Nanobody replacements against an anti-sigma factor antagonist

The surface this nanobody covers is mostly helical: two helical stretches of the target, with a few loop residues alongside, presenting a mix of leucines, small polar side chains and charged groups. The target is an anti-sigma factor antagonist from Streptomycetaceae. All structures and binding effects here are model predictions, and experiments might show something different.

Target sequence: MTDDVRLSVGETSGPLAVARLDGELDMMSAPEVYVRATELLESHPHLVLDLSGVTFCDSTGFNVLLRLRRRVLEAEGWLALAAPPPKVGQLLALTGTEDVFAVYDSPAAAVAAHPGDDAGTTAAPRDTGRP

Starting nanobody: ELQLVESGGGLVQAGGSLTVSCAASGRTFIIDMLGWSRQAPGKERELVAGIFRNGGAAYADSVKGRFTISRDNAKNTLYLQMNSLKPEDTAMYYCAADGFDILNLRIDPDGDYWGQGTQVTVSG

This is the structural model for those sequences.
């Protein structure tokens, strides 16, 4: 019980949701995190995932982030990671994926960078922008 | 929709070499990692090799030193060069863009992106 992972939905703004992950992201927690996050994507295809509360992350837990990125891209959305702890940063470097995630120091910075205010309205959806 | 098509399988003598390839088409921008799995008759599917975006690779112990995985990101193509083939390498070989953990060499049953497979048969 004390090692339970939690995905808590915070603020929402139209297609954008901010969610915080608390606890250990690993083999035991990954399935529920994935299910909860993909359910959220059904109504909010743009997601800021606050990782500041993540206390442990292994490669299985990290793989959830890659799977979520894939699901977000399929929904023509946007995924940002906010405040990833050093363990997540190490896995980003090891897998060579530090350049495929939008990473910010805080959820507020990620929300401010969200393309929905200005950049989102000027950017075409990824698969419909041009013939 | 991402499509994965394997090719290059066939019959080869023990000790021989064969390269299988996997062409990705469609929504290839969603590919972060690629891998090869195989399933021999009467066996469970196993991850054989995987390759990260940065080109780093991991291999199952059973093929280490004999198989080489590589990818050509410009062509969206994955390769598996198989040398010193053994009858035990006989299997259907599948390309995957999802549903595996390369660091732990595990297949995730929730994965959605698998090819149809290409048969490799090693005689002798």
């Amino acid at each position: 019980m004390t090692d339970d992972v939690r995905l808590s939905v915070g603020e929402t703004s139209g297609p954008l949701a901010v969610a915080r992950l608390d606890g250990e992201l690993d083999m035991m927690s990954a399935p529920e995190v994935y299910v909860r996050a993909t359910e959220l994507l059904e109504s909010h295809p743009h997601l800021v995932l606050d990782l500041s509360g993540v206390t442990f992350c292994d490669s299985t837990g990290f793989n959830v982030l890659l799977r979520l990125r894939r699901r977000v891209l399929e929904a023509e959305g946007w995924l940002a990671l906010a405040a990833p702890p050093p363990k997540v940063g190490q896995l980003l470097a090891l897998t060579g994926t530090e350049d495929v995630f939008a990473v910010y120091d805080s959820p507020a910075a990620a929300v401010a960078a969200h393309p929905g205010d200005d950049a989102g309205t000027t950017a075409a959806p990824r698969d419909t922008g041009r013939p | 929709e991402l499509q994965l098509v394997e090719s290059g399988g066939g019959l080869v003598q023990a000790g021989g070499s064969l390269t299988v390839s996997c062409a990705a088409s469609g929504r290839t921008f969603i590919i972060d990692m690629l891998g090869w799995s195989r399933q021999a008759p009467g066996k469970e599917r196993e991850l054989v090799a995987g390759i990260f975006r940065n080109g780093g690779a991991a291999y199952a112990d059973s093929v280490k030193g004999r198989f080489t995985i590589s990818r050509d990101n410009a062509k969206n193509t994955l390769y598996l060069q198989m040398n010193s083939l053994k009858p035990e390498d006989t299997a259907m070989y599948y390309c995957a863009a999802d549903g595996f953990d390369i660091l732990n060499l595990r297949i995730d049953p929730d994965g959605d992106y698998w090819g149809q497979g290409t048969q490799v048969t090693v005689s002798g």

Numbering runs sequentially along each chain, without an antibody scheme. Each design makes one replacement in the running best and is ranked against it.

Give me a call on Phe52Tyr, in the binder's CDR2: keep, cut, or indifferent? Keep; predicted binding improves. Either ring rests against target Thr95, but the pose shifts: binder Phe29 now meets target Arg70 and Glu74, and the backbone of binder Phe100 hydrogen-bonds to target Asn63. The benefit may come from this reseating. Tyr52 is carried forward.

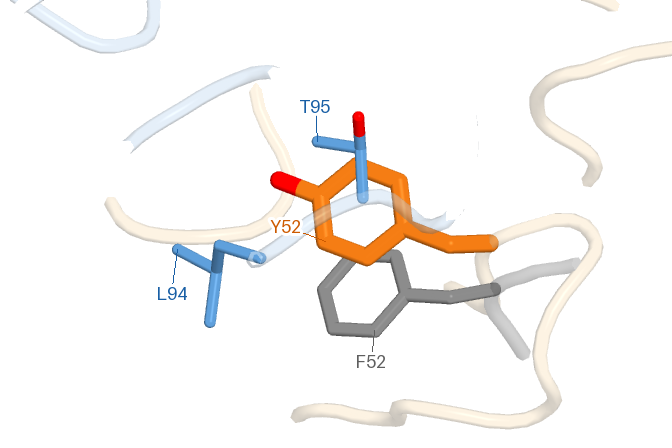
Phe52Tyr beside target Leu94 and Thr95, with the old side chain gray, the new one orange and target residues blue. Throughout, dashed lines are the polar contacts of just the one model drawn; only those that persist from model to model count as bonds in the text.

What is your best estimate: does Arg53Lys, next door, strengthen, weaken or preserve binding? It weakens it, by this prediction. Arginine lies against the target loop at Gly96 and Thr97, despite the like charge of target Arg69 nearby. Lysine keeps that awkward neighbour and loses the packing. Binder Phe29 also leaves target Arg70 and Glu74, and binder Met33 leaves target Asn63. Positive charge alone seems insufficient here.

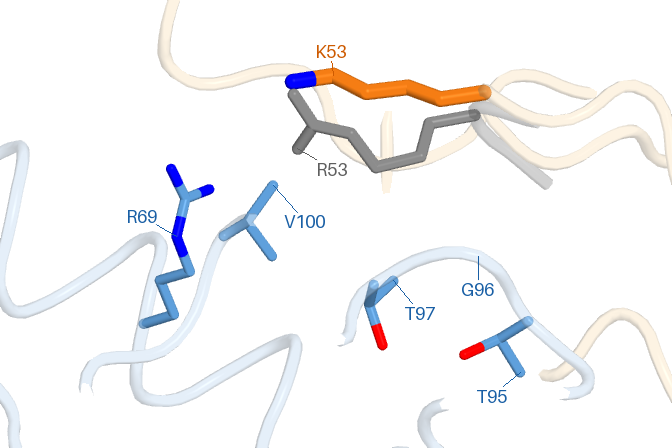
Arg53Lys with target Arg69, Gly96 and Thr97.

Does Met33Pro, in CDR1, strengthen the binder's hold? No, predicted binding gets far weaker. Methionine fits against target Asn63 and Leu66, while the proline design has no reliable pose to inspect. Proline lacks both methionine's reach and a backbone NH, so it may remove packing and distort the loop.

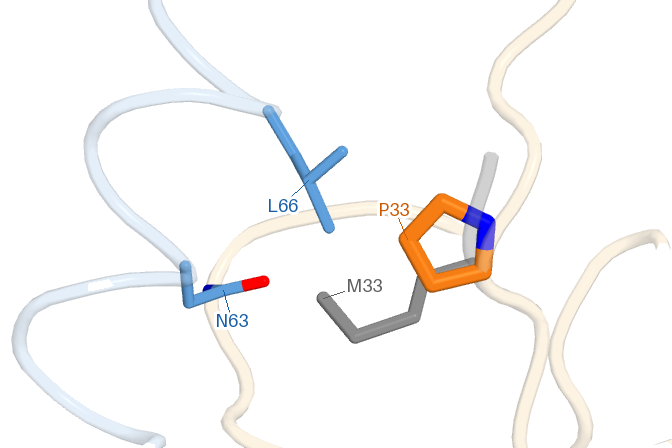
Met33Pro with target Asn63 and Leu66.

Keep, cut, or indifferent for Asp32His, also in CDR1? Cut; modelled binding worsens sharply. Aspartate nestles among target Leu66, Arg69 and Thr97 and forms a salt bridge with that arginine. With histidine, the binder cannot be placed with confidence. Plausibly, a larger, mostly neutral ring is a poor substitute for a small acid.

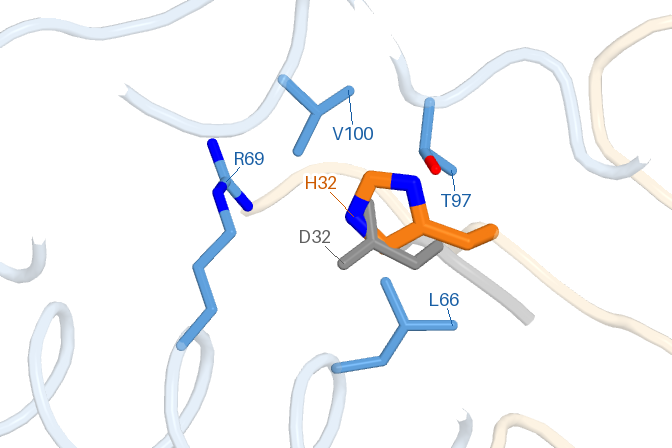
Asp32His with target Leu66, Arg69 and Thr97.

Would you expect Asp98Gln, in CDR3, to strengthen, weaken or preserve binding? The computed answer is that it weakens it. Aspartate lies against target Arg67 and makes a salt bridge with target Arg70. Glutamine still touches Arg70 but has no charge to pair with it, which probably explains the loss.

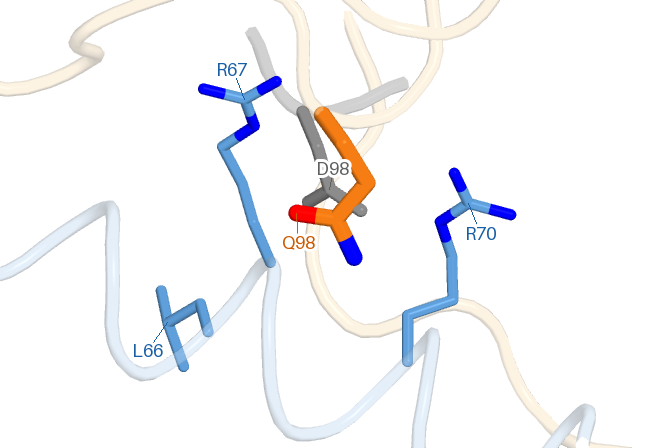
Asp98Gln with target Leu66, Arg67 and Arg70.

Does Gly99Asn, one step along CDR3, tighten the hold? No, predicted binding stays roughly where it was. Glycine only grazes target Arg67, whereas asparagine hydrogen-bonds to it. A new hydrogen bond often just replaces one made with water, which may be the case here. The running best keeps its glycine.

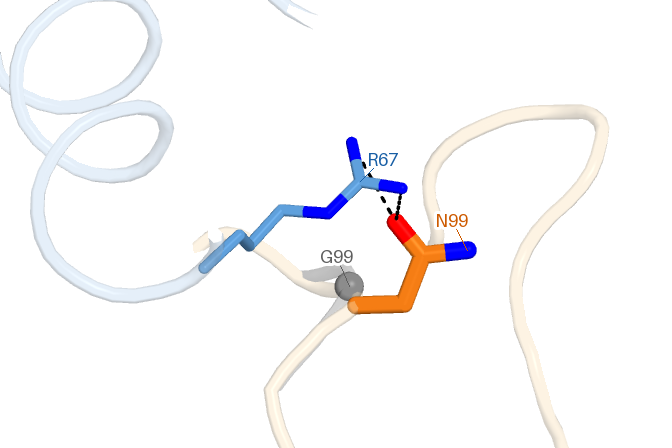
Gly99Asn with target Arg67.

What is your call on Arg53Ser in CDR2? Cut; predicted binding worsens. Serine removes the charge repulsion with target Arg69, but it also gives up target Gly96 and Thr97 and finds no lasting contact. Arginine's packing appears to be worth more than its charge costs.

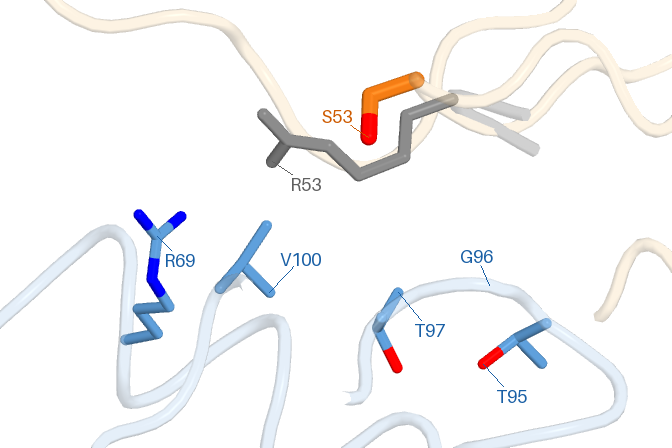
Arg53Ser with target Arg69, Gly96 and Thr97.

Can you estimate whether Phe29Leu, in CDR1, strengthens, weakens or preserves binding? It weakens it, as modelled. The phenyl ring spreads across Arg70, Leu73 and Glu74 on a target helix. Leucine holds none of them steadily, although binder Ile30 picks up Leu73. The breadth of the ring seems to matter, beyond its being hydrophobic.

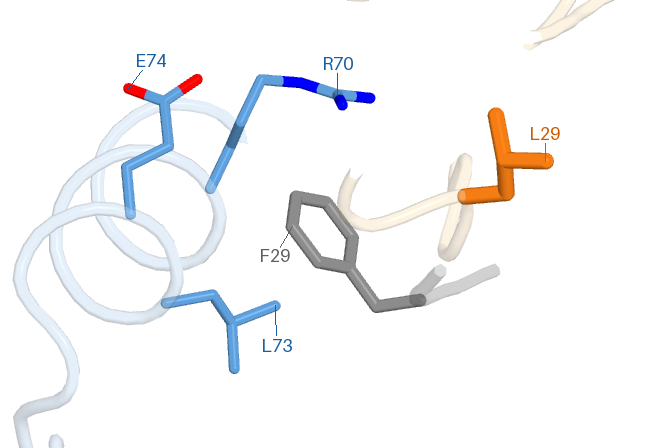
Phe29Leu with target Arg70, Leu73 and Glu74.

Does Gly99Asp, in CDR3, strengthen the binder's grip? No, computed binding is about the same. Where glycine hardly reached target Arg67, aspartate forms salt bridges with both Arg67 and Arg70. Binder Asp98 already engages these arginines, so perhaps another acid adds too little to repay shedding its water. The binder's Gly99 stays.

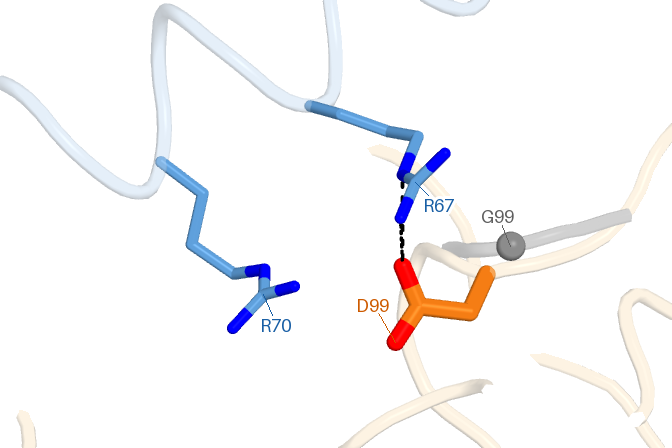
Gly99Asp with target Arg67 and Arg70.

Give me a call on Asn54Gln in CDR2: keep, cut, or indifferent? Cut; binding is predicted to worsen. Both amides sit against target Gly96, and the longer glutamine adds a hydrogen bond to the target's Asp99. These contacts do not explain the decline.

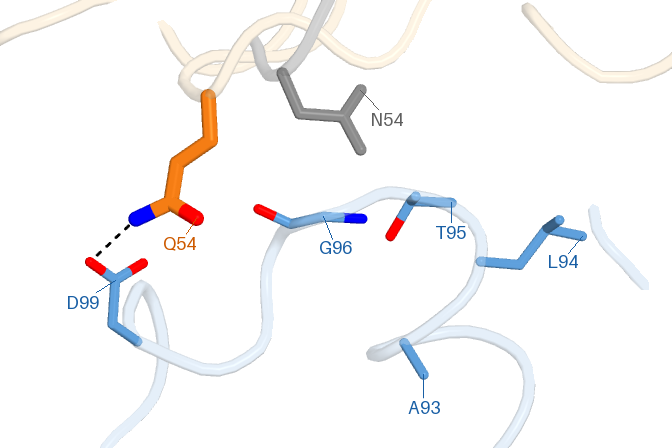
Asn54Gln with target Leu94, Thr95, Gly96 and Asp99.

Does Tyr113His, at the end of CDR3, strengthen, weaken or preserve binding, in your estimate? It strengthens it, by this prediction. Tyrosine leans on target Arg70, histidine only brushes it, and binder Met33 loses its contact with target Leu66. Less contact offers no clear reason for the gain. His113 joins Tyr52 in the running best.

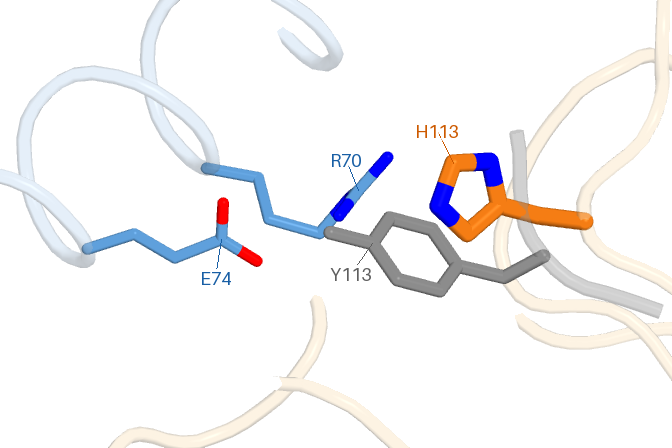
Tyr113His with target Arg70 and Glu74.

Does Arg53Val, in CDR2, help the binder hold on? No, modelled binding gets much weaker. In the running best, the arginine spans target Gly96, Thr97 and Val100. Valine avoids the like charge of target Arg69 but reaches only Gly96, and the return of binder Met33 to target Leu66 does not compensate. Valine is probably too short to cover this loop.

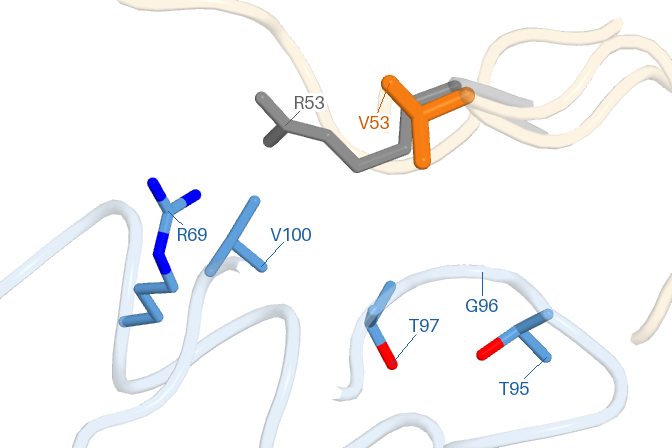
Arg53Val with target Arg69, Gly96, Thr97 and Val100.

Keep, cut, or indifferent for Arg53Tyr? Cut; predicted binding worsens greatly. Tyrosine makes no stable contact where arginine covered the loop, and the pose moves. The backbone of binder Ile30 gains a hydrogen bond to target Arg69, binder Asp98 presses against target Arg70, and binder Asp108 pairs with target Arg67, but binder Leu103 leaves target Leu94. Bulk alone apparently cannot reproduce the fit of arginine's flexible stem and flat tip.

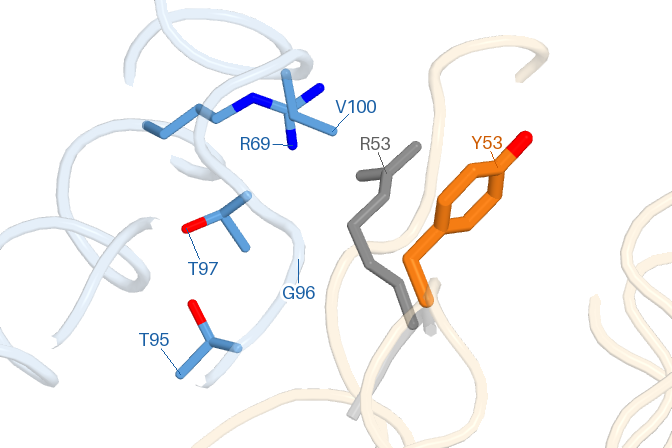
Arg53Tyr with target Arg69, Gly96, Thr97 and Val100.

What is your estimate for Gly56Val in CDR2: stronger, weaker or unchanged? Stronger, as computed. Glycine has no consistent contact, and valine just reaches target Leu94. Meanwhile, binder Met33 regains target Leu66 and binder Asn54 settles against target Thr95. The benefit may be indirect, with valine restricting a flexible loop. Val56 joins Tyr52 and His113 in the running best.

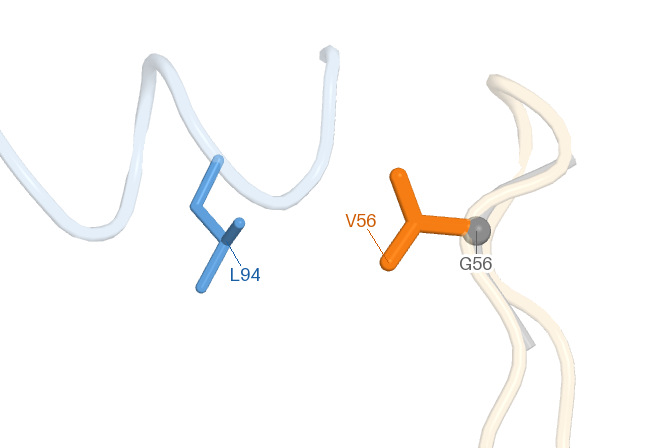
Gly56Val with target Leu94.

Does Asp32Gln, in CDR1, strengthen the hold on the target? No, predicted binding gets far weaker. Glutamine touches target Leu66 and Val100 but loses Thr97 and the salt bridge to Arg69. Binder Arg53 also moves away from target Arg69, Gly96 and Thr97. A new hydrogen bond from binder Tyr52 to target Asn63 and a salt bridge from binder Asp108 to target Arg67 do not make up for this. Together with the histidine design, this suggests that the negative charge matters, possibly also by letting binder Arg53 sit near target Arg69.

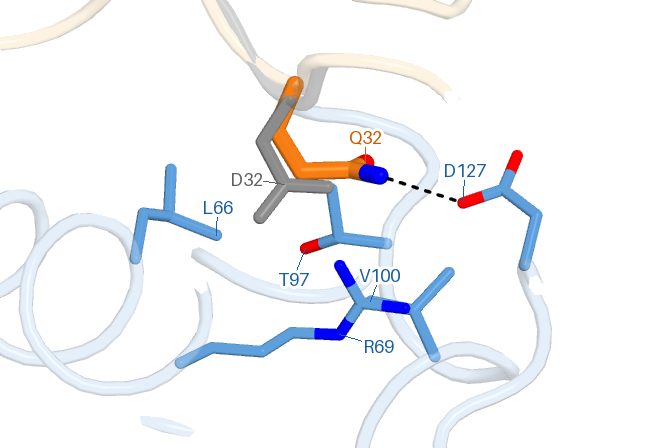
Asp32Gln with target Leu66, Arg69, Thr97 and Val100.

The best design overall carries Phe52Tyr, Gly56Val and Tyr113His. It ranks far above the start in predicted binding, and its interface is modelled with confidence.

Final nanobody: ELQLVESGGGLVQAGGSLTVSCAASGRTFIIDMLGWSRQAPGKERELVAGIYRNGVAAYADSVKGRFTISRDNAKNTLYLQMNSLKPEDTAMYYCAADGFDILNLRIDPDGDHWGQGTQVTVSG

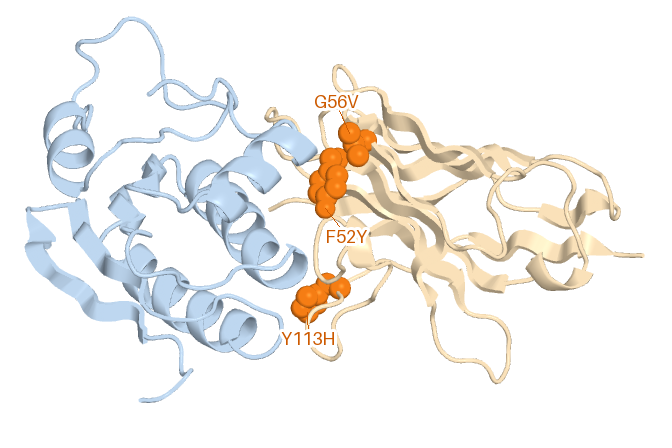
The whole final complex, with the target pale blue, the binder pale orange and side chains that differ from the start as orange spheres.

So what does this target want from a binder? Along its arginine-rich helix, the predictions favor aspartates at binder positions 32 and 98, the former paired with target Arg69 and the latter with Arg67 and Arg70. They also favor a broad aromatic ring at 29, over target Arg70, Leu73 and Glu74, and methionine at 33, against target Asn63 and Leu66. Around the target's Leu94 to Val100 stretch, they prefer a binder with tyrosine at 52, arginine at 53, the shorter amide at 54 and valine at 56. Histidine is preferred to tyrosine at binder position 113, for unclear reasons. Binder Asp101, Leu103, Asn104 and Arg106 cover the area around target Ser59 and Thr60, though no design tests them.

The predictions argue against neutralizing either key aspartate, putting proline at 33, trading the ring at 29 for leucine, or replacing binder Arg53 with lysine, serine, valine or tyrosine. They also give little reason to add polar contacts for their own sake: new ones at binder position 99 leave modelled binding flat, and the one glutamine makes at 54 comes with a decline.